# Fitting a nanobody to an Asgard ArsR regulator

How does a binder cover a surface where greasy side chains sit right beside charged ones? It must shed water from the first without stranding the charges of the second. That problem is posed by this site on an ArsR family transcriptional regulator from the Asgard group, approached here with a nanobody.

Target sequence: MSETWTAIPLRNLIVSILRKRHGVILNDELNRAVRKEWGKEPSRSEMNAALMQLEINGIVHVSQITKTKRRIEIIKDGLEFLAVDED

Starting nanobody: QVQLQESGGGLVQAGGSLRLSCAASGITSSSKTMAWYRQTPGKQRERIAIIVSFDRTYYVDSVKGRFTISRDDAKNTMYLQMNSLIPEDTAVYYCNLREIYRRRITHFWGRGTQVTVSS

Predicted structure:
């Protein structure tokens, strides 16, 4: 397990972690993995903003499993080359 | 089959308000990401407001503070409250739904509703 801090954007790290976890992770597991690989504790605000941007851009899907557990899932074809195309 | 129907468009004086509705039917997934886009002639369709998981919202700067996106999940209806309208808001407004199936996104679109803001 690498403890080396890197200066990559949090959004990119989340995608990397998801790919290592077969595209699915729970929020608590994601928080722990980000802490270990990012080399610092992300704030709740930083994590929420990163996940929101990934969701807005169609890269992940976030769903509620229980009151306290959320599932984050990568979308395999979520690269939106034409996401704003007309009807 | 997913179908989206916008309503609430029309002609309004500058400074006025309109509320757009988008009724959705035929949804087969639990994904509820929905957005409003608008388009003026000769320009690309622009996403102006989006509502994602847990009712979190995002707005482009040109409408932030004036427009509010919301939804009623029980009715499968999304709304856009448009206040302090200006002539630059004149456009066709489109409802958009993202449906996720087997980790693929499909976009569904309404037919659009015209909003015209006169000075």

All structures and shifts in binding come from computation, not experiment. Numbering runs sequentially along each chain rather than by an antibody scheme. Every change is made in the nanobody, and each design is compared with the parent, the best design so far.

## 1. Position 52

Q: In CDR2, V52 rests against E55 and I56 on a target helix. What does V52->L do?

A: Predicted binding is stronger, and this design becomes the parent. L52 contacts target M52 and E55, while binder S53 loses its hydrogen bonds to E55 and binder R56 leaves M52. The larger side chain probably fills the space beside the helix better.

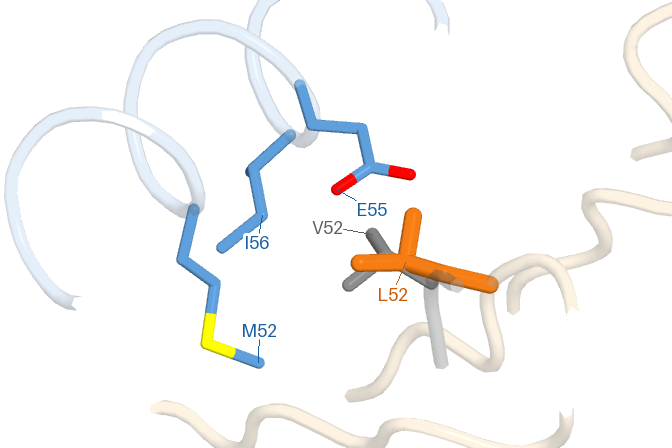
V52->L beside target M52, E55 and I56, with the old side chain gray, the new one orange and target residues blue. Throughout, dashed lines are the polar contacts of just the one model drawn; some don't hold up in repeat predictions, and the text doesn't count them.

## 2. Position 52

Q: L52 lies against target M52 and E55. Does branching matter, as in L52->I?

A: Predicted binding is essentially unchanged, so leucine stays. I52 also reaches target I56, binder S53 regains its bonds to E55, and binder Y58 meets M52. Extra contacts evidently need not add up to a gain.

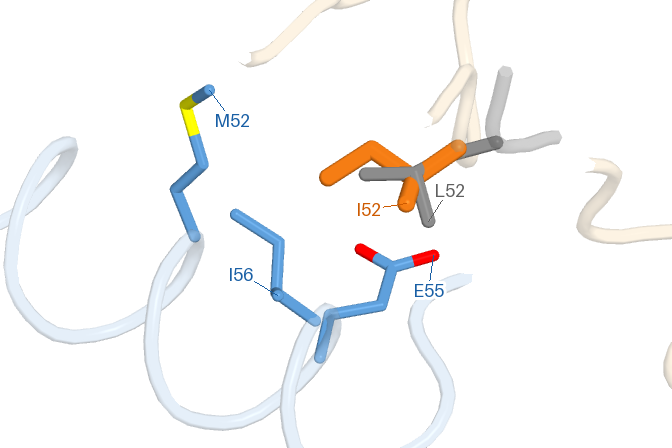
L52->I with target M52, E55 and I56.

## 3. Position 103

Q: In CDR3, R103 forms a salt bridge with target E73, touches G23, sits near the like-charged R71, and hydrogen-bonds to the backbones of H22 and K76. How does R103->Y fare?

A: It is a poorer predicted binder and is dropped. Y103 lies against target K76 and makes backbone bonds with K76 and D77, but the H22, G23 and E73 contacts vanish. A rigid ring may fit here less easily than a flexible chain.

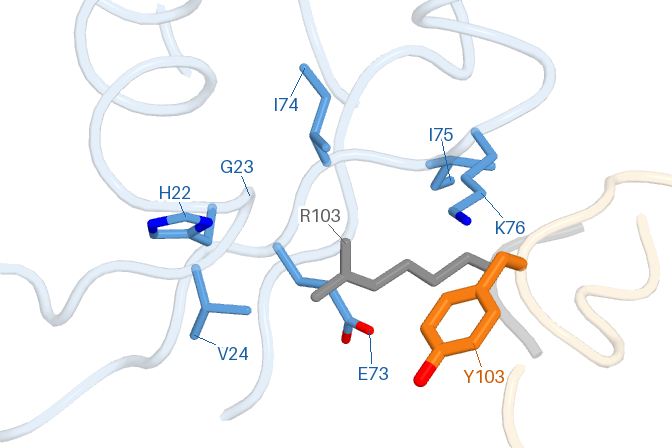
R103->Y with target H22, G23, E73 and K76.

## 4. Positions 54 and 102

Q: F54 covers target V62, S63, Q64 and R70, while R102 only grazes target K76. What follows from F54->G with R102->G?

A: Predicted binding is weaker, and the parent stands. Neither glycine keeps a steady hold on the target. Losing the ring's packing is a plausible cause, though the paired glycines could also loosen both loops.

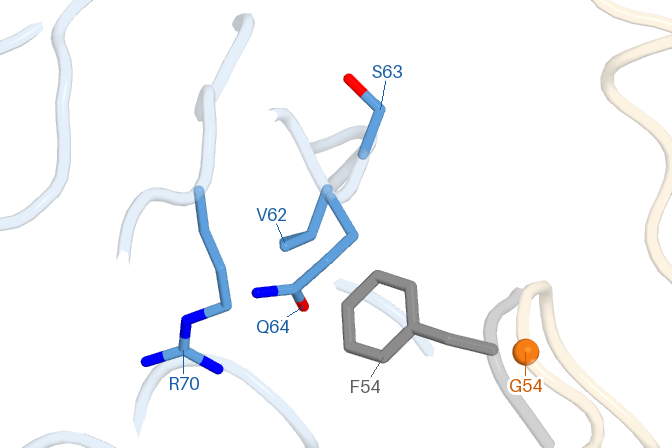
F54->G with target V62, S63, Q64 and R70.

## 5. Positions 54, 100 and 103

Q: F54 covers the target patch around V62, I100 rests on target H61 and I75, and R103 pairs with target E73. What about F54->L, I100->N and R103->F together?

A: The design ranks far lower and is discarded. It has no reliable pose from which to read contacts. A polar amide against target I75 or a ring at binder position 103 could be responsible, but neither is isolated.

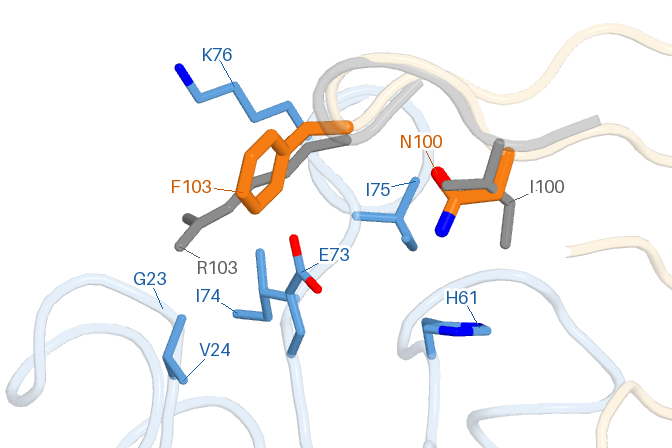
R103->F and I100->N with target G23, H61, E73, I75 and K76.

## 6. Position 98

Q: R98 in CDR3 hydrogen-bonds to the backbone of target E55 and I56. What happens with R98->A?

A: Predicted binding is greatly reduced, with no trustworthy placement of the nanobody, so arginine stays. Backbone carbonyls near the end of a helix often lack partners. Arginine probably caps these, which alanine cannot do.

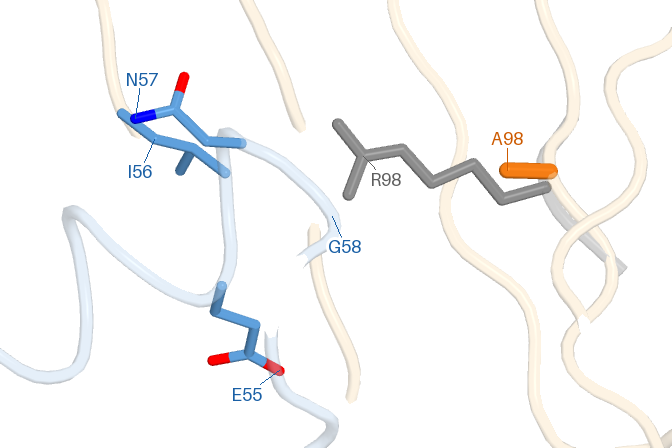
R98->A with target E55, I56, N57 and G58.

## 7. Positions 50 and 52

Q: I50 touches target I56, and L52 touches target M52 and E55. What comes of I50->L with L52->N?

A: The design ranks about level with the parent, which is retained. L50 still meets target I56, and N52 hydrogen-bonds to target E55. Binder R56 loses its salt bridge to E55, while binder S31 bonds to target H61 and binder R47 to the I56 backbone. New polar contacts may offset the losses.

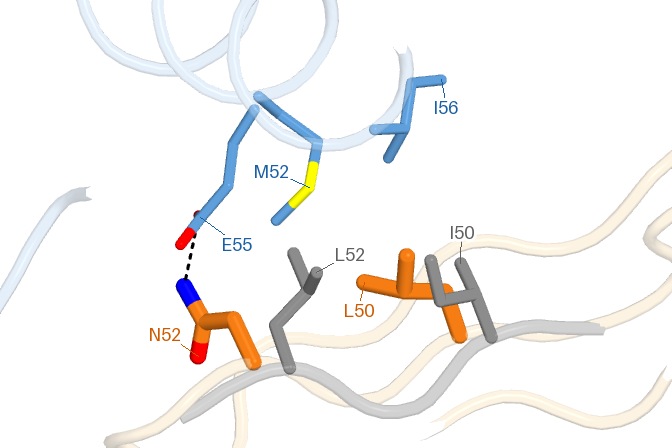
L52->N and I50->L with target M52, E55 and I56.

## 8. Positions 54 and 103

Q: F54 spreads over target V62 to Q64 and R70, and R103 reaches target H22, G23, E73 and K76. How do F54->V and R103->W fare?

A: Predicted binding is much weaker, the pose is uncertain, and both are rejected. Tryptophan may share tyrosine's apparent difficulty at 103, although the shorter valine could contribute.

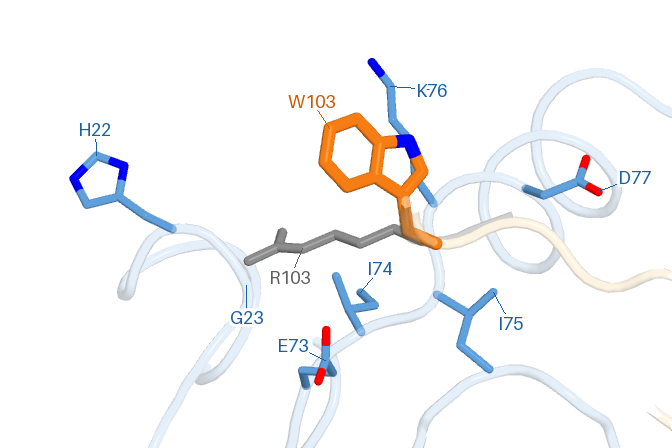
R103->W with target H22, G23, E73 and K76.

## 9. Position 98

Q: R98 donates hydrogen bonds to the backbone of target E55 and I56. What does reversing its charge with R98->E do?

A: This is a far poorer predicted binder, lacking a dependable pose, and R98 remains. Glutamate cannot donate those bonds and would face electron-rich carbonyls. Together with alanine, it suggests that this position needs a long hydrogen-bond donor.

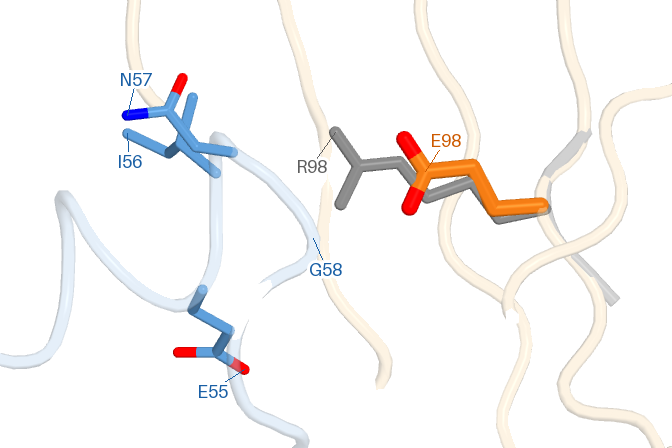
R98->E laid onto the parent's pose, with target E55, I56, N57 and G58.

## 10. Positions 56, 58 and 102

Q: Binder R56 pairs with target E55 near target R70, Y58 leans on target I56, and R102 brushes target K76. What is the effect of R56->H, Y58->K and R102->P?

A: Predicted binding falls sharply and no convincing pose emerges, so none is kept. A broken salt bridge, a new positive charge and a proline constraining CDR3 are all possible causes that cannot be separated.

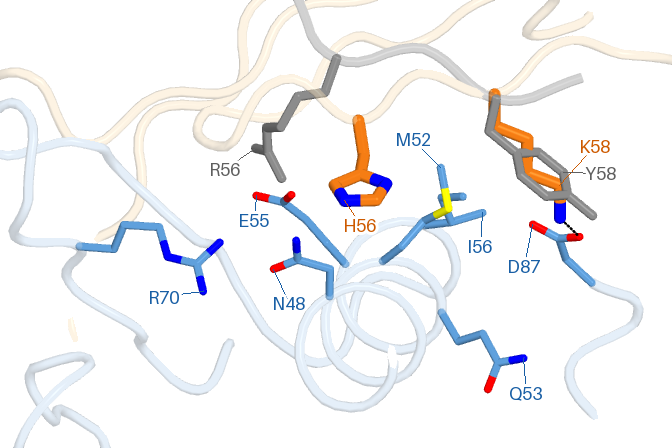
R56->H and Y58->K with target M52, E55, I56 and R70.

## 11. Positions 52 and 58

Q: L52 contacts target M52 and E55, and Y58 contacts target I56. Where do L52->E and Y58->L leave the design?

A: It ranks much lower, without a credible pose, and is set aside. Binder E52 would put a negative charge against target E55, making repulsion a likely explanation, though Y58->L is never tested alone.

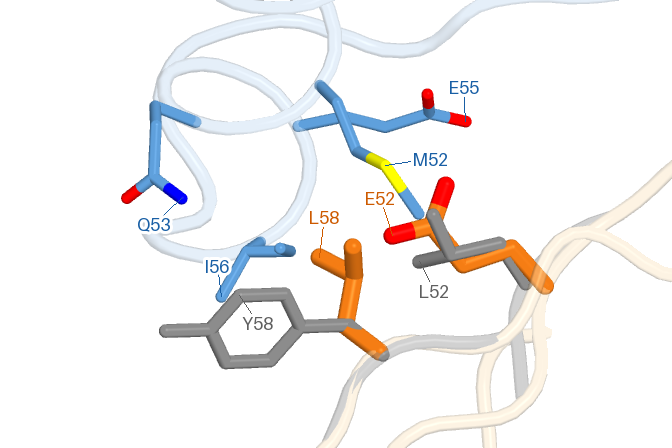
L52->E and Y58->L laid onto the parent's pose, with target M52, Q53, E55 and I56.

## 12. Position 52

Q: L52 sits on target M52 and E55. What does the bulkier L52->F do?

A: Predicted binding holds about steady, and leucine is kept. F52 touches both residues and adds target I56. The spot seems to accept several uncharged shapes, with no further reward for exceeding leucine's size.

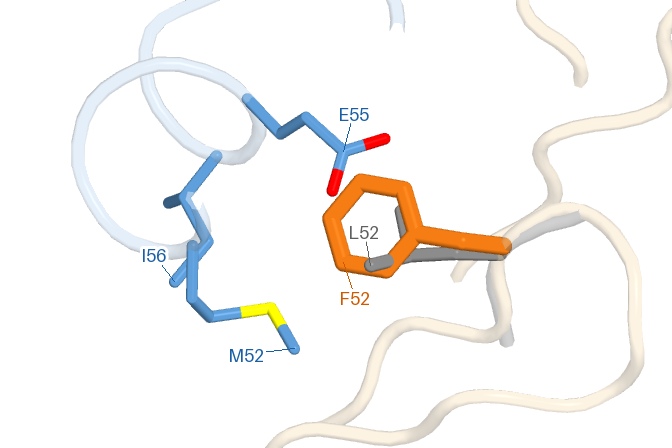
L52->F with target M52, E55 and I56.

## 13. Positions 54 and 58

Q: F54 lies across target V62, S63, Q64 and R70, and Y58 rests on target I56. What happens with F54->L and Y58->D?

A: Predicted binding is improved, and the pair enters the parent. L54 keeps target V62 and R70, and D58 still touches target I56. Binder S31 gains a hydrogen bond to target H61, and L52 now reaches I56. Smaller side chains may let the loops settle closer, but neither change can claim the credit alone.

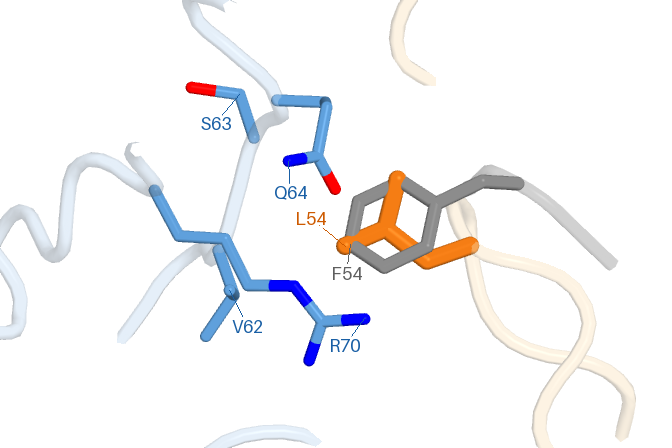
F54->L with target V62, S63, Q64 and R70.

## 14. Positions 31, 32 and 33

Q: In CDR1, S31 touches and hydrogen-bonds to target H61, while K32 and T33 make no lasting target contact. How do S31->I, K32->N and T33->S fare?

A: The design is a better predicted binder and takes over as parent. N32 now supplies the bond to target H61, I31 just brushes that residue, and S33 stays clear. Binder I105 loses contact with target G58. Asparagine may be a better-placed partner for the histidine, though the gain belongs to the changes as a group.

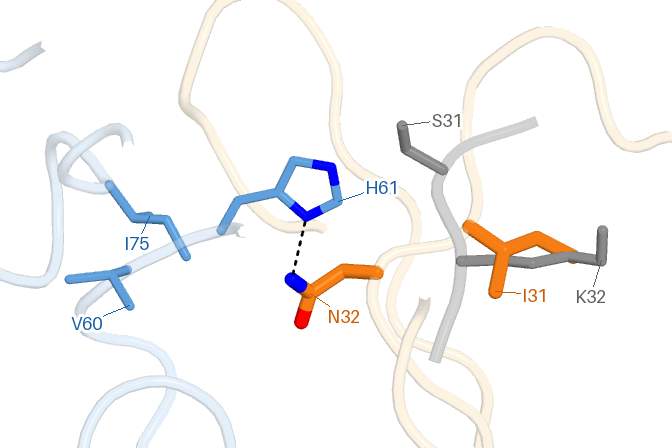
K32->N and S31->I with target V60, H61 and I75.

## 15. Positions 58, 100 and 103

Q: D58 now touches target M52 and I56, and I100 touches target H61 and I75. R103 bonds to the backbones of target H22, G23 and K76 and lies against E73 and K76, without its earlier salt bridge. What about D58->S, I100->L and R103->G?

A: Predicted binding is about the same, so the parent stays. S58 only skims the target helix, L100 keeps just H61, and G103 keeps just the backbone bond with K76. The contacts do not explain why so much loss costs so little.

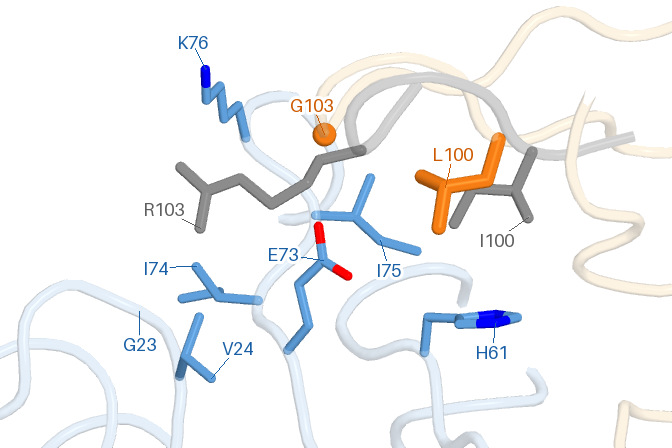
R103->G and I100->L with target G23, H61, E73, I75 and K76.

## 16. Position 103

Q: R103 engages target H22, G23, E73 and K76. What does R103->G do alone?

A: Predicted binding is effectively unchanged, and the change is not adopted. G103 keeps the backbone bond with target K76 and uses its backbone to bond to E73. In this parent, the main chain appears to matter more than the arginine side chain.

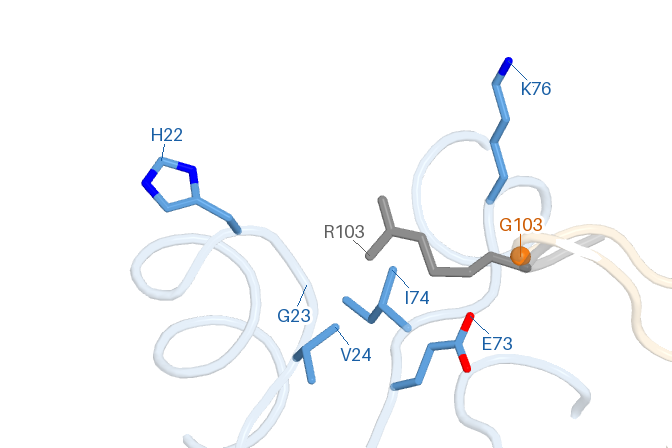
R103->G with target H22, G23, E73 and K76.

## 17. Positions 30 and 103

Q: S30 has no stable target contact, and R103 reaches from target H22 and G23 to E73 and K76. What follows from S30->T with R103->G?

A: The design ranks alongside the parent and does not replace it. T30 makes only glancing contact with target H61, and G103 again holds the K76 backbone. Position 30 seems to lie at the rim, where an extra methyl matters little.

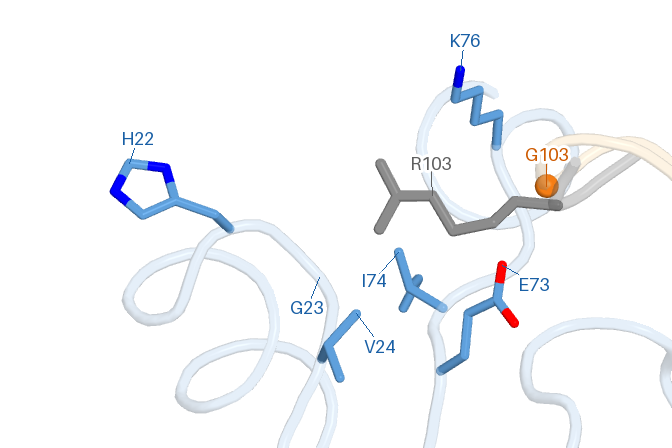
R103->G with target H22, G23, E73 and K76.

## What this target wants

The best design is number 14, carrying S31->I, K32->N, T33->S, V52->L, F54->L and Y58->D. Its predicted binding is far stronger than the start's, and its modelled interface is moderately confident.

Final nanobody: QVQLQESGGGLVQAGGSLRLSCAASGITSSINSMAWYRQTPGKQRERIAIILSLDRTDYVDSVKGRFTISRDDAKNTMYLQMNSLIPEDTAVYYCNLREIYRRRITHFWGRGTQVTVSS

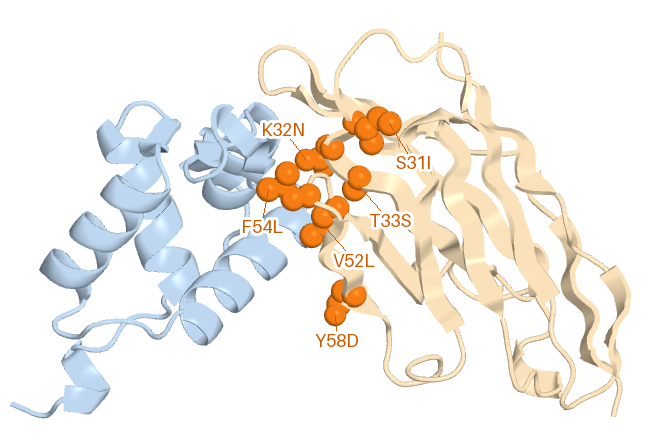
The final complex, with the target pale blue, the nanobody pale orange and side chains that differ from the start as orange spheres.

The predictions most clearly favor arginine at binder position 98, bonding to the backbone of target E55 and I56. Beside it, they favor an uncharged side chain larger than valine at binder position 52, against target M52, E55 and I56. Binder I50 adds packing on that helix, and binder R56 pairs with E55.

Along the target's strands, the favored design places L54 against R70, S53 at the V62 backbone and N32 at H61, with binder I100 and I105 covering target I75. These roles are not tested singly. Binder position 103 supplies a backbone bond with target K76, and either arginine or glycine serves in the best design.

The predictions argue against replacing R98 with a small or acidic residue, and against an aromatic ring at 103. More tentatively, since other changes accompanied them, they disfavor an acid at binder position 52 and a side chain smaller than leucine at 54.